A nanobody against a PTS EIIA type-2 domain

How does one protein surface meet another that mixes positive charges with exposed hydrocarbon? Charged groups need water or a polar partner, while nonpolar groups tend to favor being covered. That was the problem posed by this site on a PTS EIIA type-2 domain-containing protein from Planctomycetota.

The target sequence was: MLLTDLLHPDCIEVPLVCKNKQDAIFQLIDTLAQKHNLTDAQQLKDAVWERENTRTTGMGFHIAIPHGKTSSCDKLIMGVGIPQEPLEFGSVDGKPVKLILLLISPADQTKEHIQVLSAVSRMLVIEDVREAFFHAKEKPEVYDLLVKYQPSD

The starting nanobody was: EVQLVESGGGVVQPGRSLRLSCAASGFTFSSYVMHWVRQAPGKGLEWIGYIDEGGSTFYNPSLKSLVTISRDDSTNTLYLQMNSLRAEDTAIYYCAKNGPRLEDEPPIFFIDYWGKGTLVTVSS

The two are predicted to dock like this:
Amino acid sequence: MLLTDLLHPDCIEVPLVCKNKQDAIFQLIDTLAQKHNLTDAQQLKDAVWERENTRTTGMGFHIAIPHGKTSSCDKLIMGVGIPQEPLEFGSVDGKPVKLILLLISPADQTKEHIQVLSAVSRMLVIEDVREAFFHAKEKPEVYDLLVKYQPSD
Amino acid sequence: EVQLVESGGGVVQPGRSLRLSCAASGFTFSSYVMHWVRQAPGKGLEWIGYIDEGGSTFYNPSLKSLVTISRDDSTNTLYLQMNSLRAEDTAIYYCAKNGPRLEDEPPIFFIDYWGKGTLVTVSS
Repeated sequence: MLLTDLLHPDCIEVPLVCKNKQDAIFQLIDTLAQKHNLTDAQQLKDAVWERENTRTTGMGFHIAIPHGKTSSCDKLIMGVGIPQEPLEFGSVDGKPVKLILLLISPADQTKEHIQVLSAVSRMLVIEDVREAFFHAKEKPEVYDLLVKYQPSD
Repeated sequence: EVQLVESGGGVVQPGRSLRLSCAASGFTFSSYVMHWVRQAPGKGLEWIGYIDEGGSTFYNPSLKSLVTISRDDSTNTLYLQMNSLRAEDTAIYYCAKNGPRLEDEPPIFFIDYWGKGTLVTVSS
């Protein structure tokens, strides 16, 4: 499963103009819900926000990977946001976030959910990869970086 | 209290090998994913790899031919074997503990404790 199979270019927000952490997550969820014709965006927002409050997904290195599971979609879908300004996220290293990668998964696809989160995390702990995403200015740039750096399994 | 103490750093000639150790205490070592991370002078943190609870490893692709991570759960010790060292491998090397695994999440999601690091200098 390639990460590019999960990400529609319309679900990339560069810049992501947001007020705070919650607004950033909710805007990306609204974008995903609209593109994928999901009827219960609020259920997704509640699931992702509840997960975020359990333990931040600001994993350090200016990266956040908010995520959640829903019964209202039948495939994994991704959104990407590059905040217009570095965003306070409560990250484990105390640094603001420059890249947000949101994952929504079907409630019954836990293995795929874990595999995608693992692939994203492993890709983004590599400094050269992070720096490339941080300098992207447009949606096609972000998409092309995912093509280039995504794990092949 | 979680404690991670790295050792084995020092000055080493290019082309040589070096093994770093990390003594862990204050938690059930065998139950956690462990990481090695390094920081070269003037650079950001560079993740080296992890070893999970079952001994499976995953490495930064740019370093995978140079490093091997192992663990000895009977002595609560994490190891980093580095081979064919180059001047660019000069860095402070940190042992790091992953946080508890949350349900439905991958093992490398969150580092919660860091050692103080051990300096490796590769110089001719």

Every structure and binding outcome described here was computed, and none was measured. Residues are numbered sequentially along each chain, without an antibody numbering scheme.

At the start, the binder's CDR3 loop formed salt bridges from D104 to target K69 and from E105 to target R51, and laid P106, I108, F109 and F110 against the surface. In CDR2, Y50 and F58 met target R122, while the framework covered target F61, V125 and I126. A script chose the mutations, and each trial was built on and compared with the best design so far, the incumbent.

Trial 1 introduced G99W+D104I, and predicted affinity fell sharply. Binder G99 had only grazed target R55, whereas D104 had paired with target K69 and rested on T110. The variant could not be placed reliably, so its contacts were unknown. A bulky ring in place of glycine may have disturbed the loop, and isoleucine could not form a salt bridge.

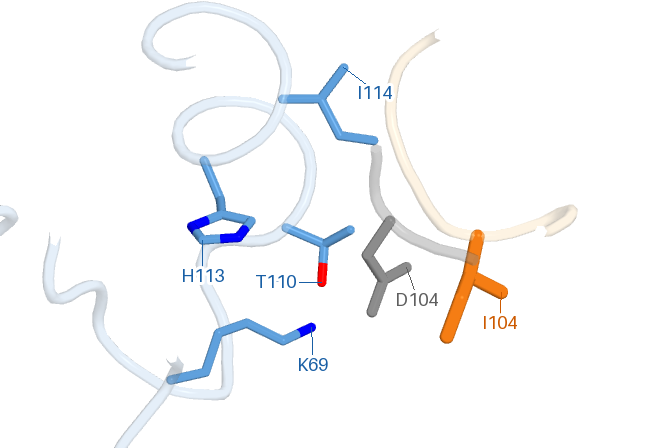
Binder D104I, laid onto the earlier pose, is shown with the old side chain gray, the new one orange, and target K69, T110, H113 and I114 blue. The close-ups each come from a single predicted structure, whose polar contacts are dashed; only those that persist from model to model count as bonds in the text.

Trial 2, G99A+F110M, was computed to be favorable and became the incumbent. Binder A99, like the glycine, only grazed target R55. At binder position 110, methionine kept target R55 and V92 and exchanged T56 for T57 and M59. A flexible chain may have followed this target loop better than a rigid ring, although neither mutation was tested alone. Nearby, binder P106 gained target I114, and binder I108 gained target M59 while leaving S121.

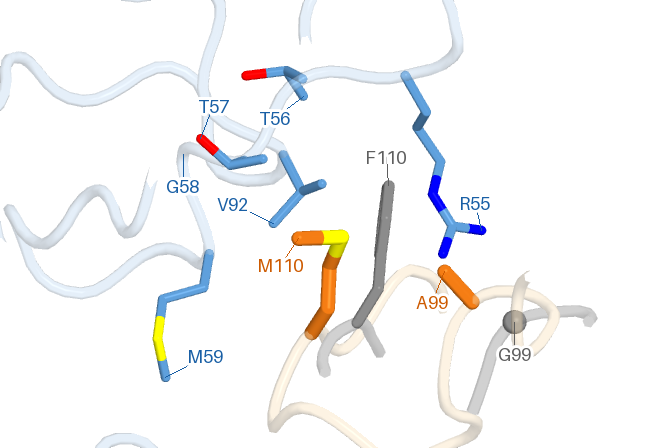
Binder G99A+F110M is shown with target R55, T57, M59 and V92.

With I108N in trial 3, predicted binding was reduced. The isoleucine had lain against target M59 and I65, but asparagine merely brushed target S118, S121 and R122. Its binder neighbor F109 also shifted, from target M59 and F61 to I65 and L117. In this background, the cost may have come from that wider rearrangement.

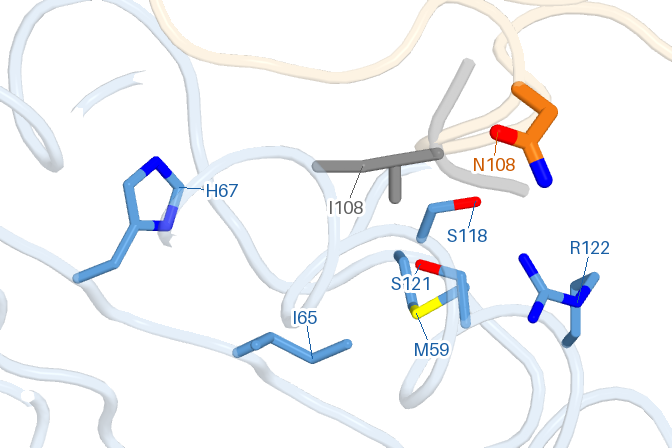
Binder I108N is shown with target M59, I65, S118, S121 and R122.

Trial 4 tested E105D+M110F, and predicted affinity dropped a long way. Binder D105 kept the salt bridge to target R51 and the hydrogen bond to H67, and added a bridge to R55. Binder F110, however, lacked methionine's contacts with target R55 and V92, though it reached I65. Binder D104, P106 and I108 also lost packing. The added ion pair apparently did not compensate.

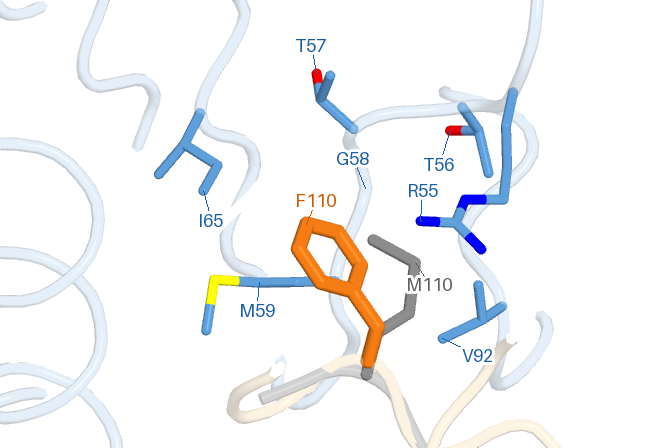
Binder M110F is shown with target R55, T57, M59, I65 and V92.

In trial 5, L102Q+F109T was computed to be strongly unfavorable. Binder Q102 still leaned on target R55. Binder T109 retained the backbone hydrogen bond to target S121 and the contact with V125, but did not reach M59 and F61 as the ring had. Uncovering those nonpolar side chains seemed the likelier cause.

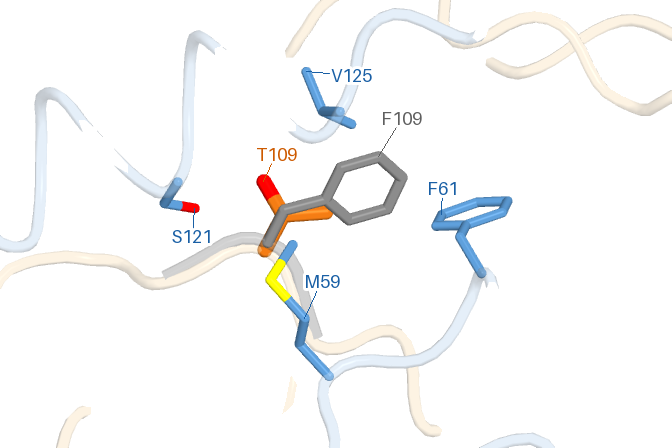
Binder F109T is shown with target M59, F61, S121 and V125.

Trial 6 made the single mutation Y50W. Predicted affinity rose, and the tryptophan was carried forward. Binder Y50 no longer had a stable target contact by this stage, and W50 had none either, while binder W114 lost its contact with target F61. The contacts did not explain the gain.

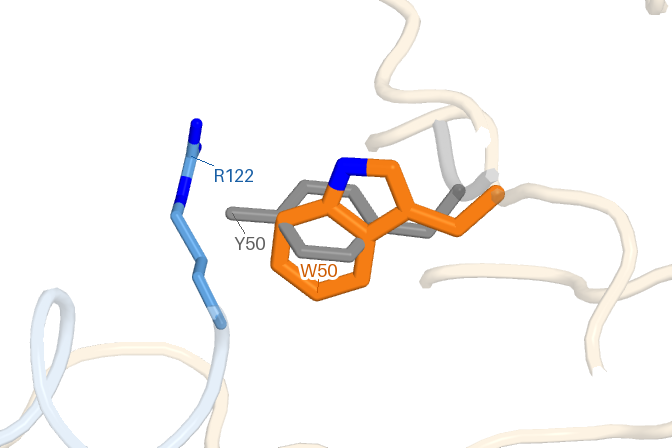
Binder Y50W is shown with target R122.

F58H+I111V, in trial 7, reduced predicted binding. Binder H58 lay against target R122 as phenylalanine had, V111 still only skimmed target V92, and binder W50 even gained contact with target R122. Both replacements were smaller and less hydrophobic, but the contacts gave no clear reason for the decline.

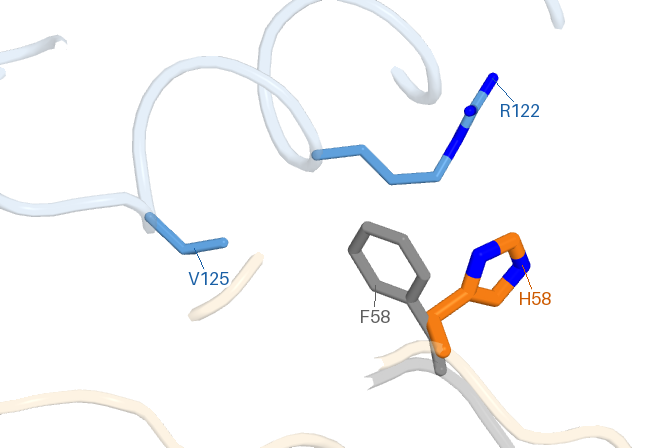
Binder F58H is shown with target R122 and V125.

Trial 8 combined F29I+I108N, and predicted binding was greatly improved, making this the incumbent. Binder position 29, in CDR1, made no lasting target contact before or after. Position 108 moved from target I65 to M59. Binder F109 gave up its backbone hydrogen bond to target S121 but gained I63 and L124, and binder W50 settled against target R122.

Recall that I108N alone had been computed to be unfavorable. This time it had I29 and W50 for company, and the neighboring ring extended its nonpolar contacts. The effect of asparagine may therefore have depended on its background, or F29I may have acted indirectly and outweighed a cost. The trial could not separate these readings.

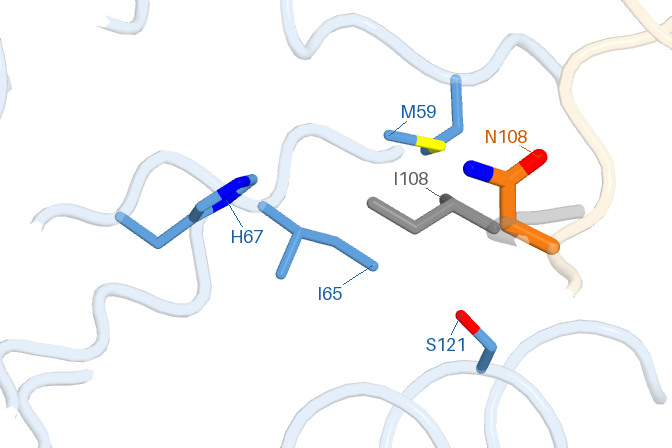
Binder I108N is shown with target M59, I65, H67 and S121.

Trial 9 restored starting residues with W50Y+M110F, and predicted affinity fell steeply. Binder Y50 only brushed target R122, where tryptophan had packed. F110 kept target T56 and V92 but lost R55, T57 and M59, and binder F109 came away from target F61 and I63. This again suggested that methionine fitted better, though the reversion again had a partner.

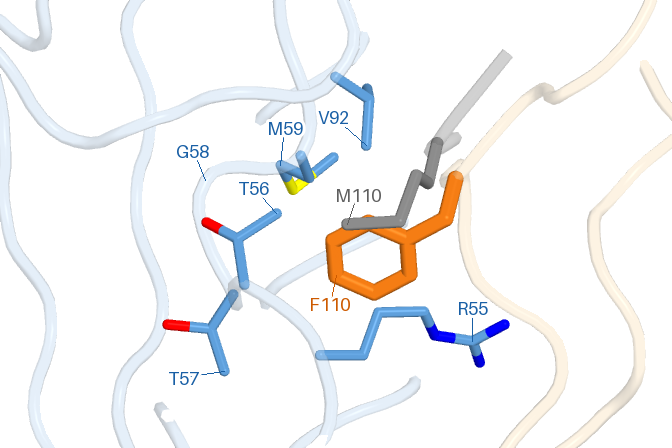
Binder M110F is shown with target R55, T56, T57, M59 and V92.

For W50N+I111M in trial 10, the computed effect was highly unfavorable. Binder N50 lost target R122, while M111 kept the contact that isoleucine now made with target F61. Binder N108 left target M59, and binder F109 traded target F61 and I63 for R122. A broad aromatic face can lie along an arginine, and a small amide was probably a poor substitute.

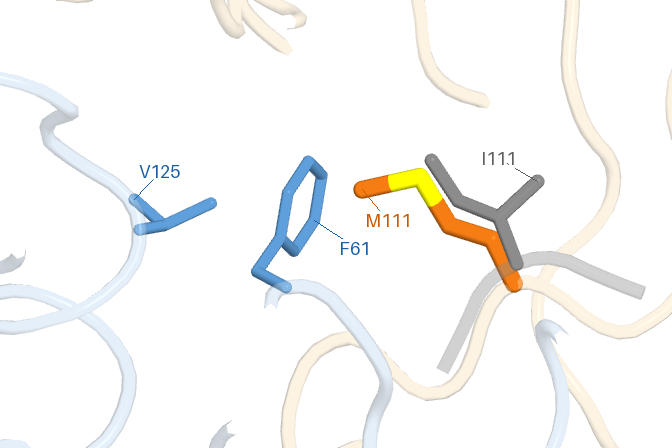
Binder I111M is shown with target F61 and V125.

Trial 11 lengthened a side chain by one methylene with N108Q, and predicted binding was greatly reduced. Asparagine had rested on target M59, whereas glutamine formed hydrogen bonds to target R51 and R55. Meanwhile binder F109 lost target I63, S121 and L124. Hydrogen bonds at a surface compete with water, and these apparently could not repay the disturbed packing next door.

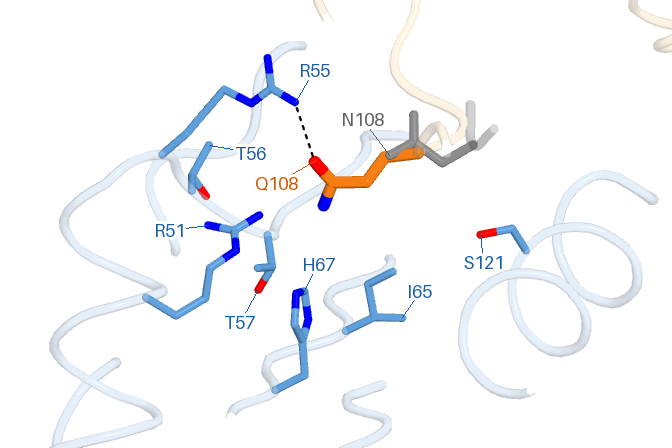
Binder N108Q is shown with target R51, R55 and S121.

Trial 12, L102I+I111L, left predicted binding essentially unchanged, and the incumbent stayed. Binder position 102 still touched target R55, and position 111 still touched target F61. These swaps preserved size and hydrophobicity, so the exact branching seemed to matter little.

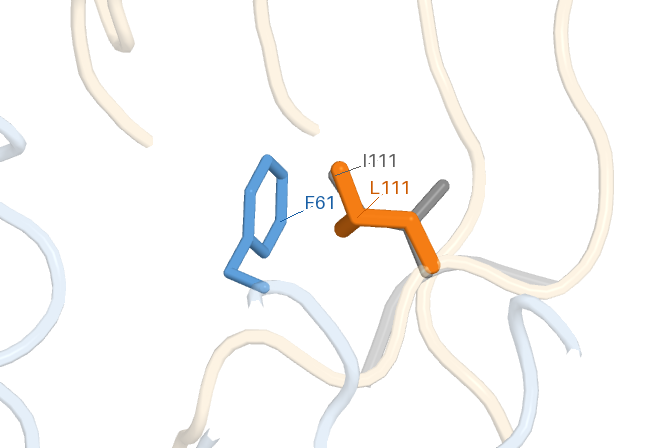
Binder I111L is shown with target F61.

With F58Y+P106F in trial 13, predicted affinity fell far below the incumbent's. Binder Y58 stayed on target R122. P106 had sat on the target helix at I114, L117 and S118, but phenylalanine went instead to target R51, R55, T56 and T57. Binder N108, F109 and M110 each lost packing despite new contacts elsewhere. Replacing a compact, backbone-restraining proline had probably reorganized the loop.

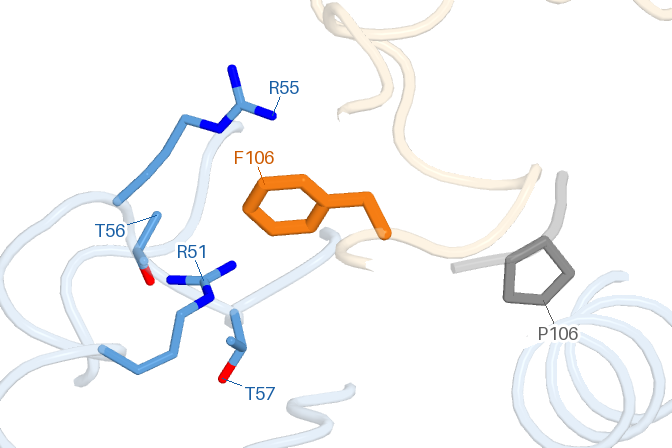
Binder P106F is shown with target R51, R55, T56 and T57, with the old binder laid onto the new pose.

In trial 14, P107A was computed to be very unfavorable. This proline had hardly touched target S121, and alanine made no persistent contact. Yet binder W47, D104 and N108 lost their packing against target I126, T110 and M59, respectively, while new polar contacts appeared. The proline's likely contribution was to hold the loop in shape for its neighbors.

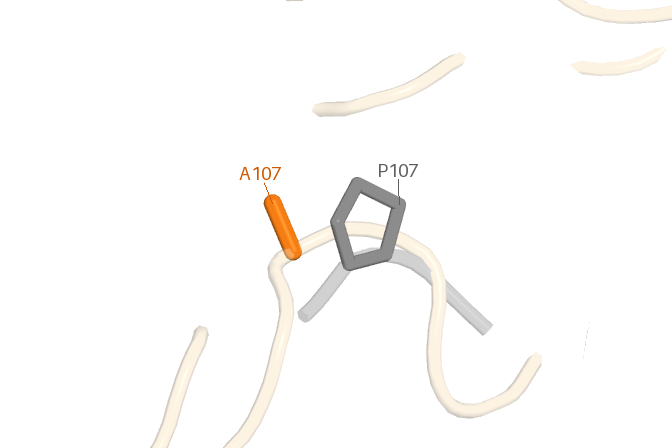
Binder P107A is shown with no target residue near enough to be drawn.

Trial 15 paired F58Y+I111T, and predicted binding was much reduced. The ring at binder position 58 remained on target R122, but T111 lost target F61, as did binder L45. Binder D104 also parted from target K69 and T110, although E105 gained a bridge to target R55. A small polar residue may have been ill suited beside F61, but the tyrosine, never tested alone, could have contributed.

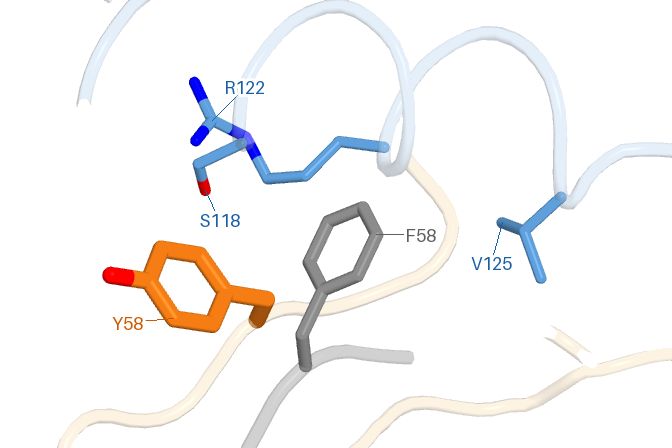
Binder F58Y is shown with target S118, R122 and V125.

N108S+F109L lowered predicted affinity in trial 16. Binder S108 left target M59 and only skimmed S121. Leucine kept target M59, F61 and V125 but lacked the ring's reach to I63, S121 and L124, and binder W47 and W50 also lost contacts. Hydrophobicity without the breadth of phenylalanine seemed to cover only part of the patch.

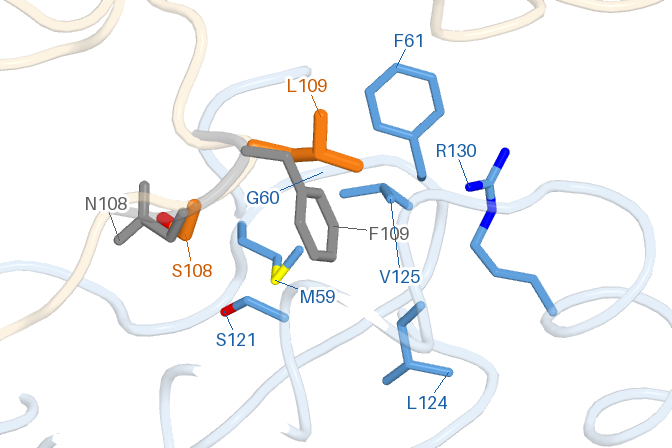
Binder N108S+F109L is shown with target M59, F61, S121, L124 and V125.

Trial 17 introduced L102D+E105D, which was computed to be strongly unfavorable. Binder D102 scarcely met target R55, on which leucine had rested. D105 bridged to target R51 and R55 but lost the hydrogen bond to H67, and binder M110 slipped off target R55. Adding negative charge near arginines was not enough, perhaps because their long side chains also offered useful packing surface.

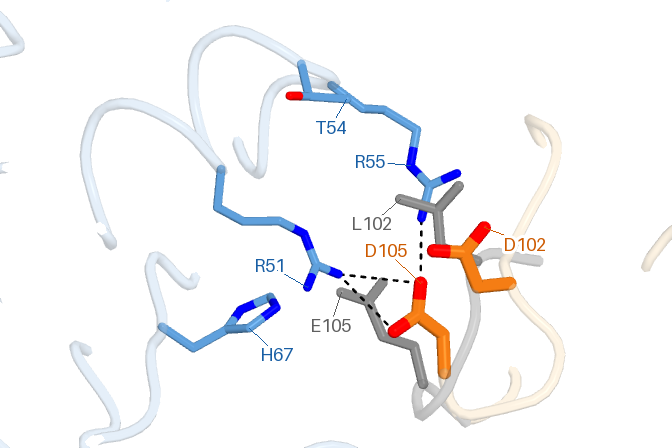
Binder L102D+E105D is shown with target R51, T54, R55 and H67.

After L102H in trial 18, predicted binding was about the same, and the mutation was not kept. Histidine preserved leucine's contact with target R55 and added R51. The position appeared to accept different side chains that could lie against the arginine.

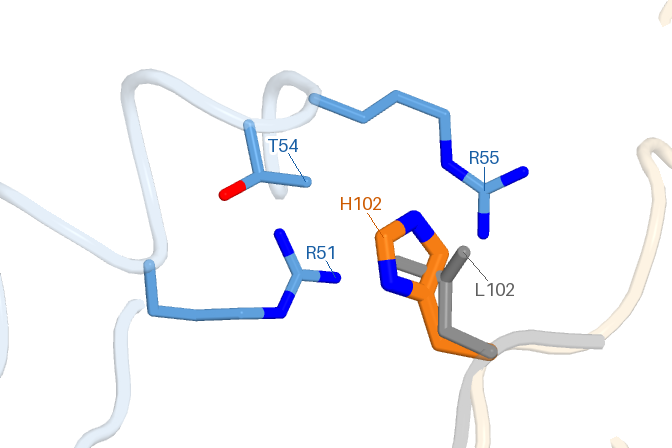
Binder L102H is shown with target R51, T54 and R55.

The best design overall was that of trial 8, carrying F29I+Y50W+G99A+I108N+F110M. Its predicted binding was far better than that of the start, and its interface was modelled with confidence.

Its sequence was: EVQLVESGGGVVQPGRSLRLSCAASGFTISSYVMHWVRQAPGKGLEWIGWIDEGGSTFYNPSLKSLVTISRDDSTNTLYLQMNSLRAEDTAIYYCAKNAPRLEDEPPNFMIDYWGKGTLVTVSS

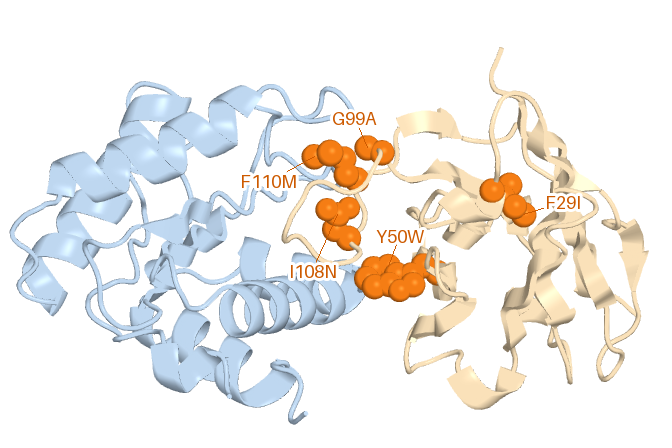
The whole final complex is shown with the target pale blue, the binder pale orange, and side chains that differ from the start as orange spheres.

What, then, did this target want from a binder? The predictions favored broad nonpolar coverage, with binder F109 spread over target M59, F61, I63, L124 and V125, and a flexible M110 along target R55, T56, T57, M59 and V92. They favored an aliphatic residue at binder position 111 beside target F61, and the aromatic W50 and F58 against target R122. The binder framework completed the cover, with L45 and W114 on target F61, and W47, N60 and P61 on target I126.

Around that core, the favored design kept binder D104 paired with target K69, and E105 with target R51 and H67. It retained P106 and P107, probably for loop shape. Binder position 102 tolerated leucine, isoleucine or histidine, while N108 was favored only in the company of I29 and W50.

The predictions argued against glutamine at binder position 108 and alanine at 107. On the less direct evidence of paired mutations, they also argued against bulk at 99 or 106, smaller residues at 50 or 109, a ring at 110, and aspartate at 102 or 105. Above all, they repeatedly disfavored designs that gained hydrogen bonds or salt bridges while giving up established packing.